# Fitting a minibinder to the helices of bacteriohemerythrin

An aspartate near the end of a helix stood out at this site on bacteriohemerythrin, a charged side chain bordering a stretch of leucines and isoleucines. The binder set against it was a 90-residue helical miniprotein. Every structure and binding effect described here came from computation, and none was measured.

Target sequence: MYPGVCHSIFDKVVLMAFLEWDEKYSVGIEEIDQQHKRLFDLINKLYGTVQKVNGANDLQSSIIELSAILAAVDKMEDYASYHFSTEENYMLEYSYPDYKAHKKAHDLFFESVRKFKREIDEGKGFKLTDILEYLKKWLTGHVLTTDQKYRKFFKKKGLS

Starting binder: NEFILFLRAQIYILNLIKKNGNYSKEIIEAVKNIFKKEIEDLGDDDEDAEEILRLFDELANADDEEEQERLLEEILERLRRMLRRRKAAQ

Initially, the binder's first helix lay along target Leu66, Leu70 and Ala71, while its second met Leu59, Gln60 and Ile63. Binder Arg8 and Lys87 formed salt bridges with the aspartate, Asp121. Each round made substitutions in the parent, the best design up to that point.

## Round 1: alanine 30 to threonine, glutamate 38 to glutamine

The pair was predicted to be damaging. In the binder's second helix, Thr30 reached target Leu59 more fully than alanine had, while position 38 stayed clear. Elsewhere, binder Arg80 lost target Glu122 and Lys87 lost its salt bridge, possibly outweighing the added packing.

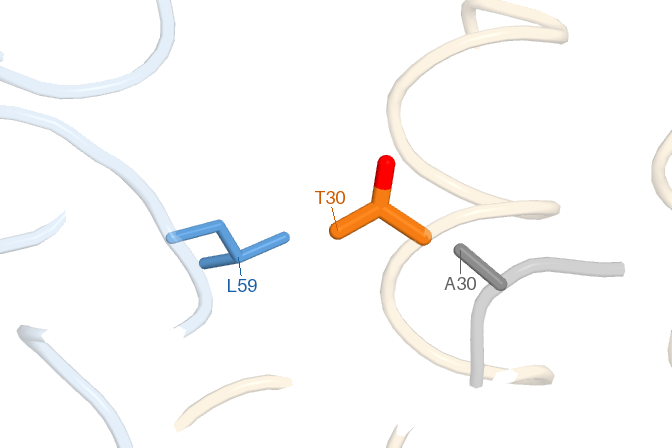
Alanine 30 to threonine beside target Leu59, with the old side chain gray, the new orange and target residues blue. Here and below, any dashes link polar atoms that lie close in one sampled model; the discussion ignores those that don't recur across predictions.

## Round 2: arginine 8 to leucine, asparagine 15 to glutamine, valine 31 to alanine

This variant was expected to be a much weaker binder, and it could not be placed reliably on the target. Leucine cannot reproduce the salt bridge from binder Arg8 to target Asp121, a plausible cause, though the other substitutions may have contributed.

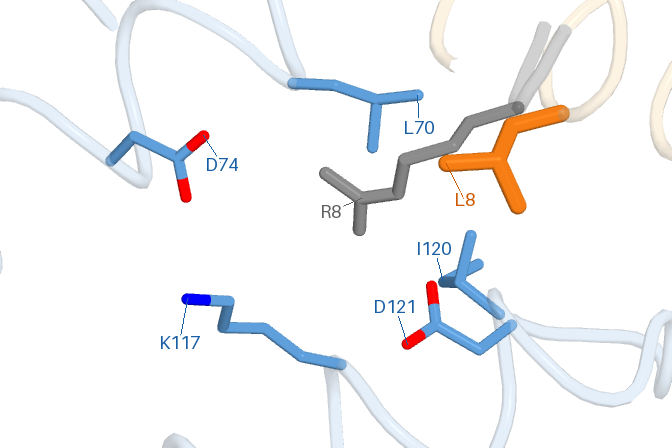
Arginine 8 to leucine near target Leu70, Lys117 and Asp121.

## Round 3: serine 24 to methionine, isoleucine 27 to valine

These substitutions were predicted to be damaging. Binder loop position 24 remained off the target, and position 27 still only grazed target Leu59. Binder Ile11 lost contact with target Asp121, but nothing local explained the result.

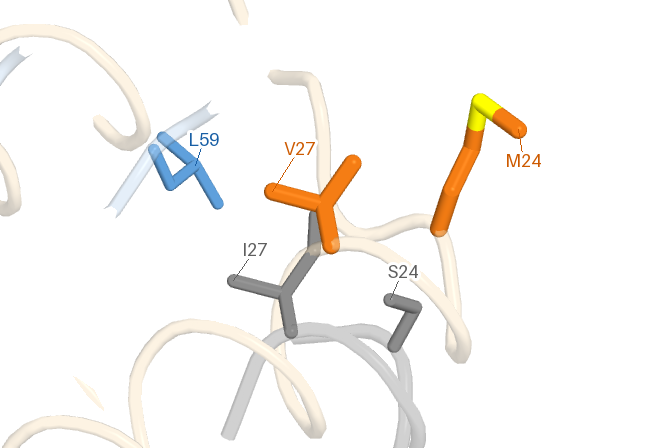
Isoleucine 27 to valine and serine 24 to methionine, with target Leu59.

## Round 4: leucine 5 to alanine, tyrosine 12 to alanine, asparagine 15 to phenylalanine

The combination was predicted to be strongly advantageous and became the parent. Along the binder's first helix, Ala5 kept leucine's contacts with target Leu70 and Ala71. Ala12 met target Phe126, whereas tyrosine had touched Leu66, Ile120 and Leu128. Phe15 covered target Glu122 as well as Gly123.

Binder Arg8 also gained packing against target Lys117 and Ile120, and Phe6 gained a backbone hydrogen bond with target Ser67. Smaller side chains may have let the helix settle closer, although no substitution could be credited alone.

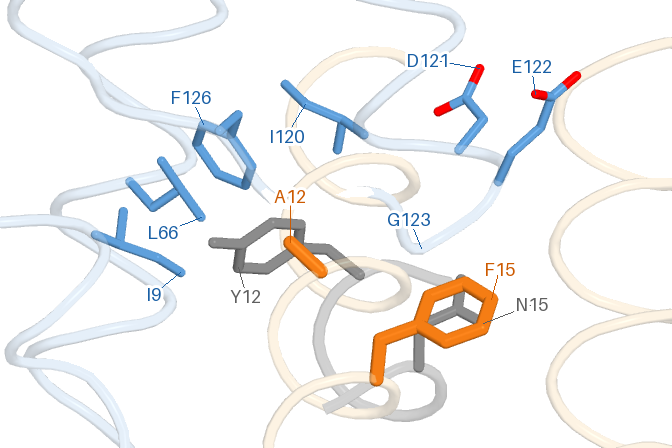
Tyrosine 12 to alanine and asparagine 15 to phenylalanine near target Leu66, Glu122, Gly123 and Phe126.

## Round 5: arginine 8 to asparagine, alanine 12 to methionine

A far weaker binder was expected, with no dependable docking arrangement. Asparagine lacks the reach and charge that arginine brought to target Asp121, and methionine may have crowded the space beside target Phe126.

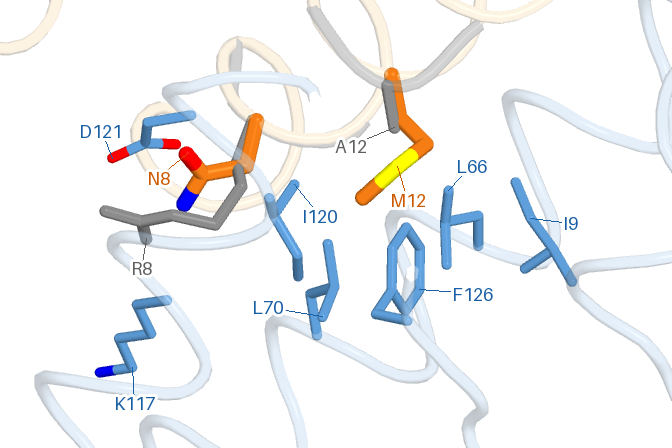
Arginine 8 to asparagine and alanine 12 to methionine, overlaid on the parent's pose near target Asp121 and Phe126.

## Round 6: asparagine 22 to methionine, leucine 83 to arginine

The pair was predicted to be severely damaging and left the binder's placement uncertain. Binder Asn22, in a loop, had made no lasting contact, and Leu83, in the fourth helix, had only brushed target Asp121. Such sparse contacts offered no explanation.

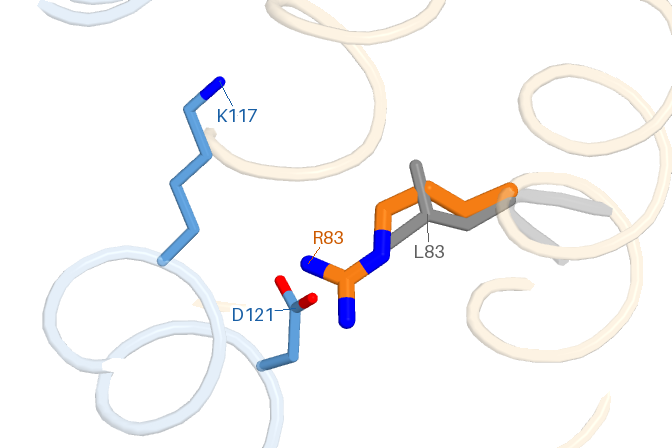
Leucine 83 to arginine, overlaid on the parent's pose near target Lys117 and Asp121.

## Round 7: alanine 5 to tyrosine, phenylalanine 6 to tyrosine

This design was expected to be a weaker binder. Binder Tyr5 added contact with target Ser67 and a hydrogen bond to Asp74. However, Tyr6 touched target Ile63 without the backbone bond to Ser67, and binder Arg8 left target Lys117 and Ile120. The added bulk may have shifted the helix.

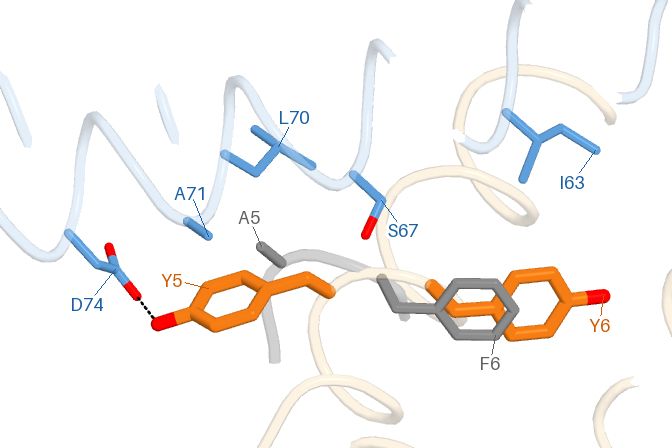
Alanine 5 to tyrosine and phenylalanine 6 to tyrosine near target Ile63, Ser67 and Asp74.

## Round 8: leucine 16 to glutamate, isoleucine 34 to glutamine

These substitutions were predicted to be advantageous and were carried forward. Binder Glu16 retained leucine's packing against target Val5 and Ile9 and added a hydrogen bond to Ser8. Gln34 hydrogen-bonded to target Gln60, kept Ile63 and reached Ile64. Both apparently suited their mixed surroundings, with carbon stems for packing and polar tips for bonding.

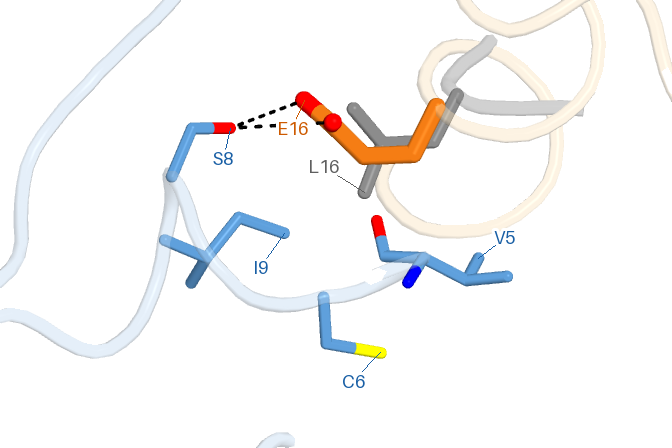
Leucine 16 to glutamate beside target Val5, Ser8 and Ile9.

## Round 9: phenylalanine 6 to tyrosine, alanine 12 to leucine, lysine 19 to glutamate

The trio was predicted to be highly damaging. Binder Tyr6 preserved the bond with target Ser67, Glu19 lost a faint contact with Ser8, and Leu12 added Leu66 and Ile120. Yet binder Arg8, Ile11 and Phe15 each lost a packing partner, suggesting that bulk at position 12 displaced its neighbors.

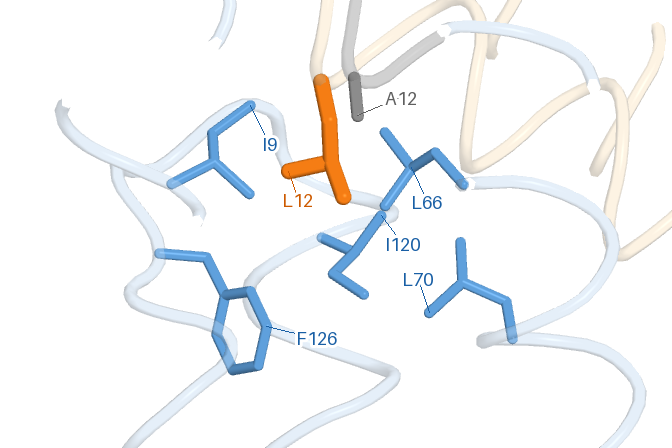
Alanine 12 to leucine among target Leu66, Ile120 and Phe126.

## Round 10: alanine 30 to threonine, glutamine 34 to threonine

This variant was expected to be a stronger binder and became the parent. Binder Thr30 touched target Gln60 as well as Leu59. Thr34 gave up glutamine's hydrogen bond but packed against target Gln60 and Ile63. Binder Glu26 gained a hydrogen bond to target Tyr2, perhaps through repositioning of the second helix. Thr30 had also appeared in round 1, so its value may depend on context.

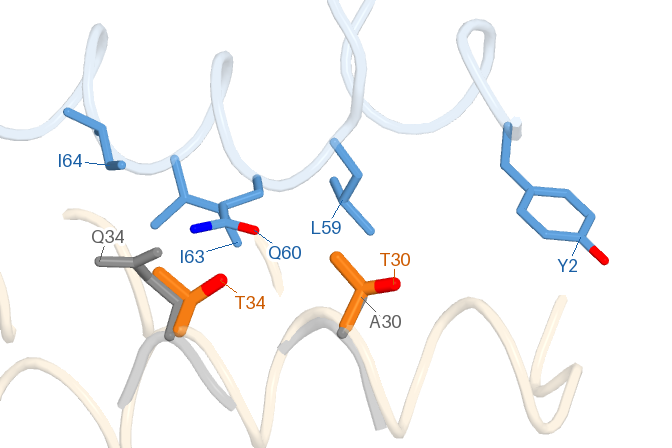
Glutamine 34 to threonine and alanine 30 to threonine near target Tyr2, Leu59, Gln60 and Ile63.

## Round 11: glutamate 2 to lysine, alanine 5 to tyrosine, threonine 34 to tryptophan

Together these were predicted to be very damaging. Binder Lys2 made no lasting contact, Tyr5 again bonded to target Asp74, and Trp34 added target Ile64. The backbone hydrogen bonds involving target Ser67 and Asp121 disappeared, possibly because the large rings held the binder away.

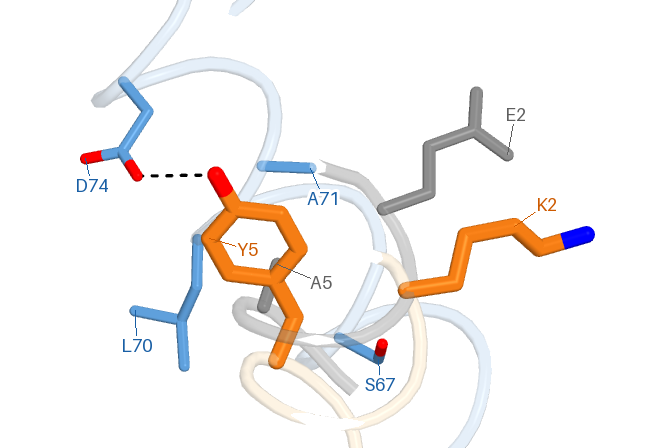
Alanine 5 to tyrosine and glutamate 2 to lysine near target Ser67 and Asp74.

## Round 12: phenylalanine 6 to aspartate, glutamate 26 to tyrosine

A weaker binder was expected here. Binder Asp6 traded packing against target Ser67 for an additional hydrogen bond. Tyr26 lost glutamate's hold on target Tyr2, as did neighboring binder Ile27, which may have loosened the second helix.

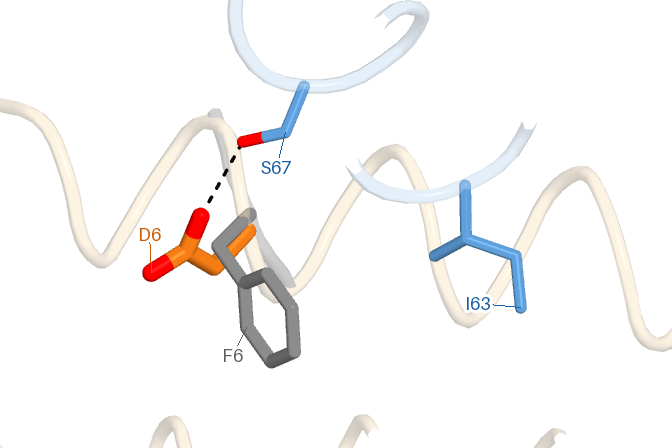
Phenylalanine 6 to aspartate beside target Ile63 and Ser67.

## Round 13: glutamate 2 to leucine, alanine 9 to leucine, glutamate 26 to arginine

The set was predicted to be severely damaging, and no trustworthy complex emerged. Binder Ala9 had rested against target Leu66 and Ser67, where leucine may not fit. Arg26 also replaced the glutamate bonded to target Tyr2.

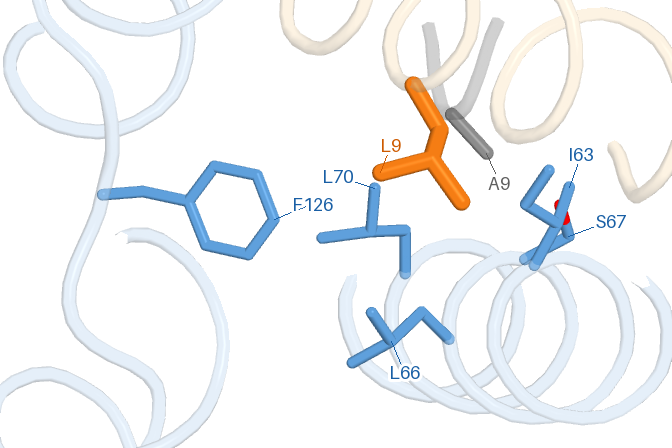
Alanine 9 to leucine near target Leu66, Ser67 and Leu70.

## Round 14: glutamate 2 to glutamine, arginine 8 to valine, alanine 9 to glycine

This design was expected to be a much weaker binder, with its position unresolved. Valine could not form a salt bridge to target Asp121, while glycine removed the methyl group against target Leu66 and may have destabilized the binder's helix.

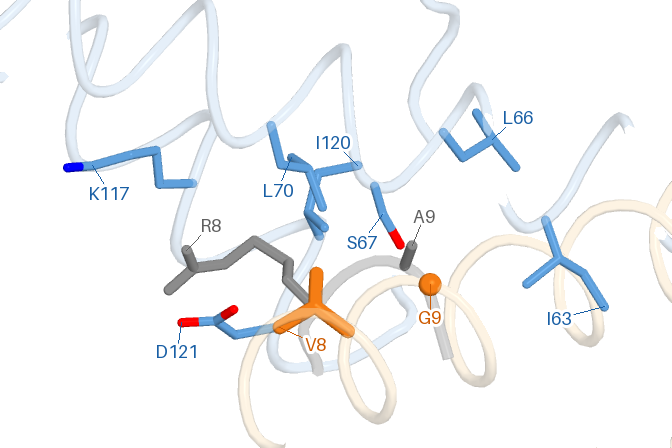
Arginine 8 to valine and alanine 9 to glycine near target Leu66 and Asp121.

## Round 15: arginine 8 to glutamine, alanine 9 to glutamate, lysine 19 to tyrosine

These substitutions were predicted to be heavily damaging and gave no reliable placement. Binder Gln8 lacked the charge to pair with target Asp121, and Glu9 probably put an acid against hydrophobic target Leu66. Binder Lys19 had been only marginally involved.

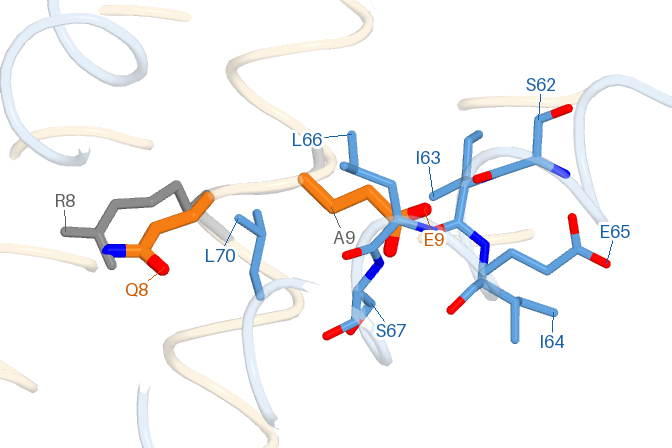
Arginine 8 to glutamine and alanine 9 to glutamate, overlaid on the parent's pose near target Leu66 and Ser67.

## Round 16: isoleucine 11 to histidine, phenylalanine 15 to leucine, asparagine 22 to methionine

A far weaker binder was expected. Binder Met22 reached target Val5, but His11 scarcely met Asp121 and Leu15 kept Gly123 while losing Glu122. Binder Ala12 also left target Phe126, so reduced packing around this helix end and loop was a likely cause.

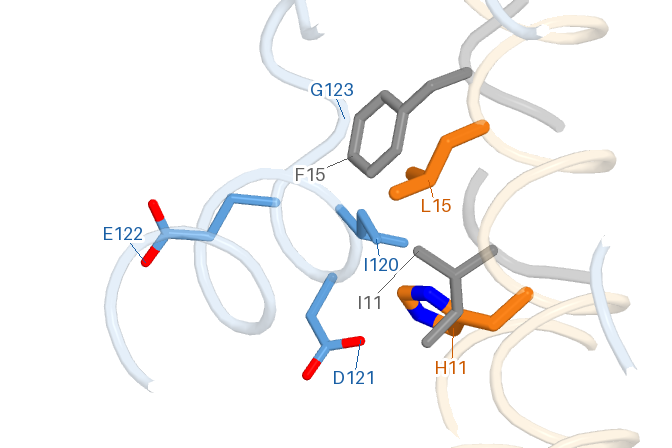
Phenylalanine 15 to leucine and isoleucine 11 to histidine near target Asp121, Glu122 and Gly123.

## Round 17: alanine 5 to phenylalanine, lysine 19 to glutamine

The pair was predicted to be damaging. Binder Phe5 added target Ser67 and Asp74, while Gln19 made no lasting contact. Binder Arg8 lost its packing against target Leu70 and Lys117, again suggesting that a ring at position 5 disturbed it.

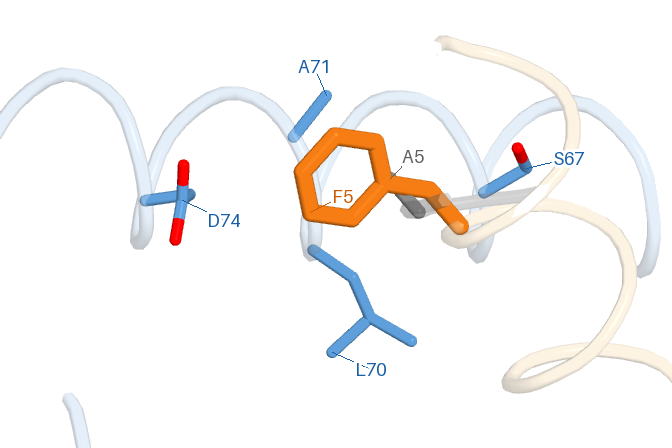
Alanine 5 to phenylalanine near target Ser67, Leu70 and Asp74.

## What the predictions favored

The best design came from round 10 and included the substitutions from rounds 4 and 8. It was expected to be a much stronger binder than the starting design, with a confidently modelled interface.

Final binder: NEFIAFLRAQIAILFEIKKNGNYSKEIIETVKNTFKKEIEDLGDDDEDAEEILRLFDELANADDEEEQERLLEEILERLRRMLRRRKAAQ

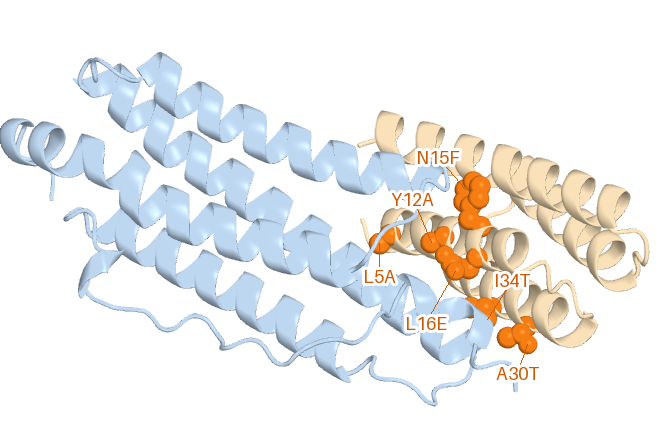
The final complex, with the target pale blue, the binder pale orange and substituted side chains as orange spheres.

The predictions favored a closely seated first helix, with binder Arg8 pairing with target Asp121 and packing against Leu70, Lys117 and Ile120. Every variant lacking that arginine lost a reliable placement, although each carried other substitutions too. Alanines at binder positions 5, 9 and 12 suited the surface formed by target Leu70, Leu66 and Phe126, while Ile11 and Phe15 covered target Asp121 through Gly123.

Around this core, the models favored polar side chains that also packed: binder Glu16 at target Ser8, Glu26 at Tyr2, and Thr30 and Thr34 along Leu59, Gln60 and Ile63. They disfavored designs with rings at binder position 5, anything larger than alanine at 12, or any replacement at 9. Extra contacts from bulky side chains repeatedly came with the loss of existing ones.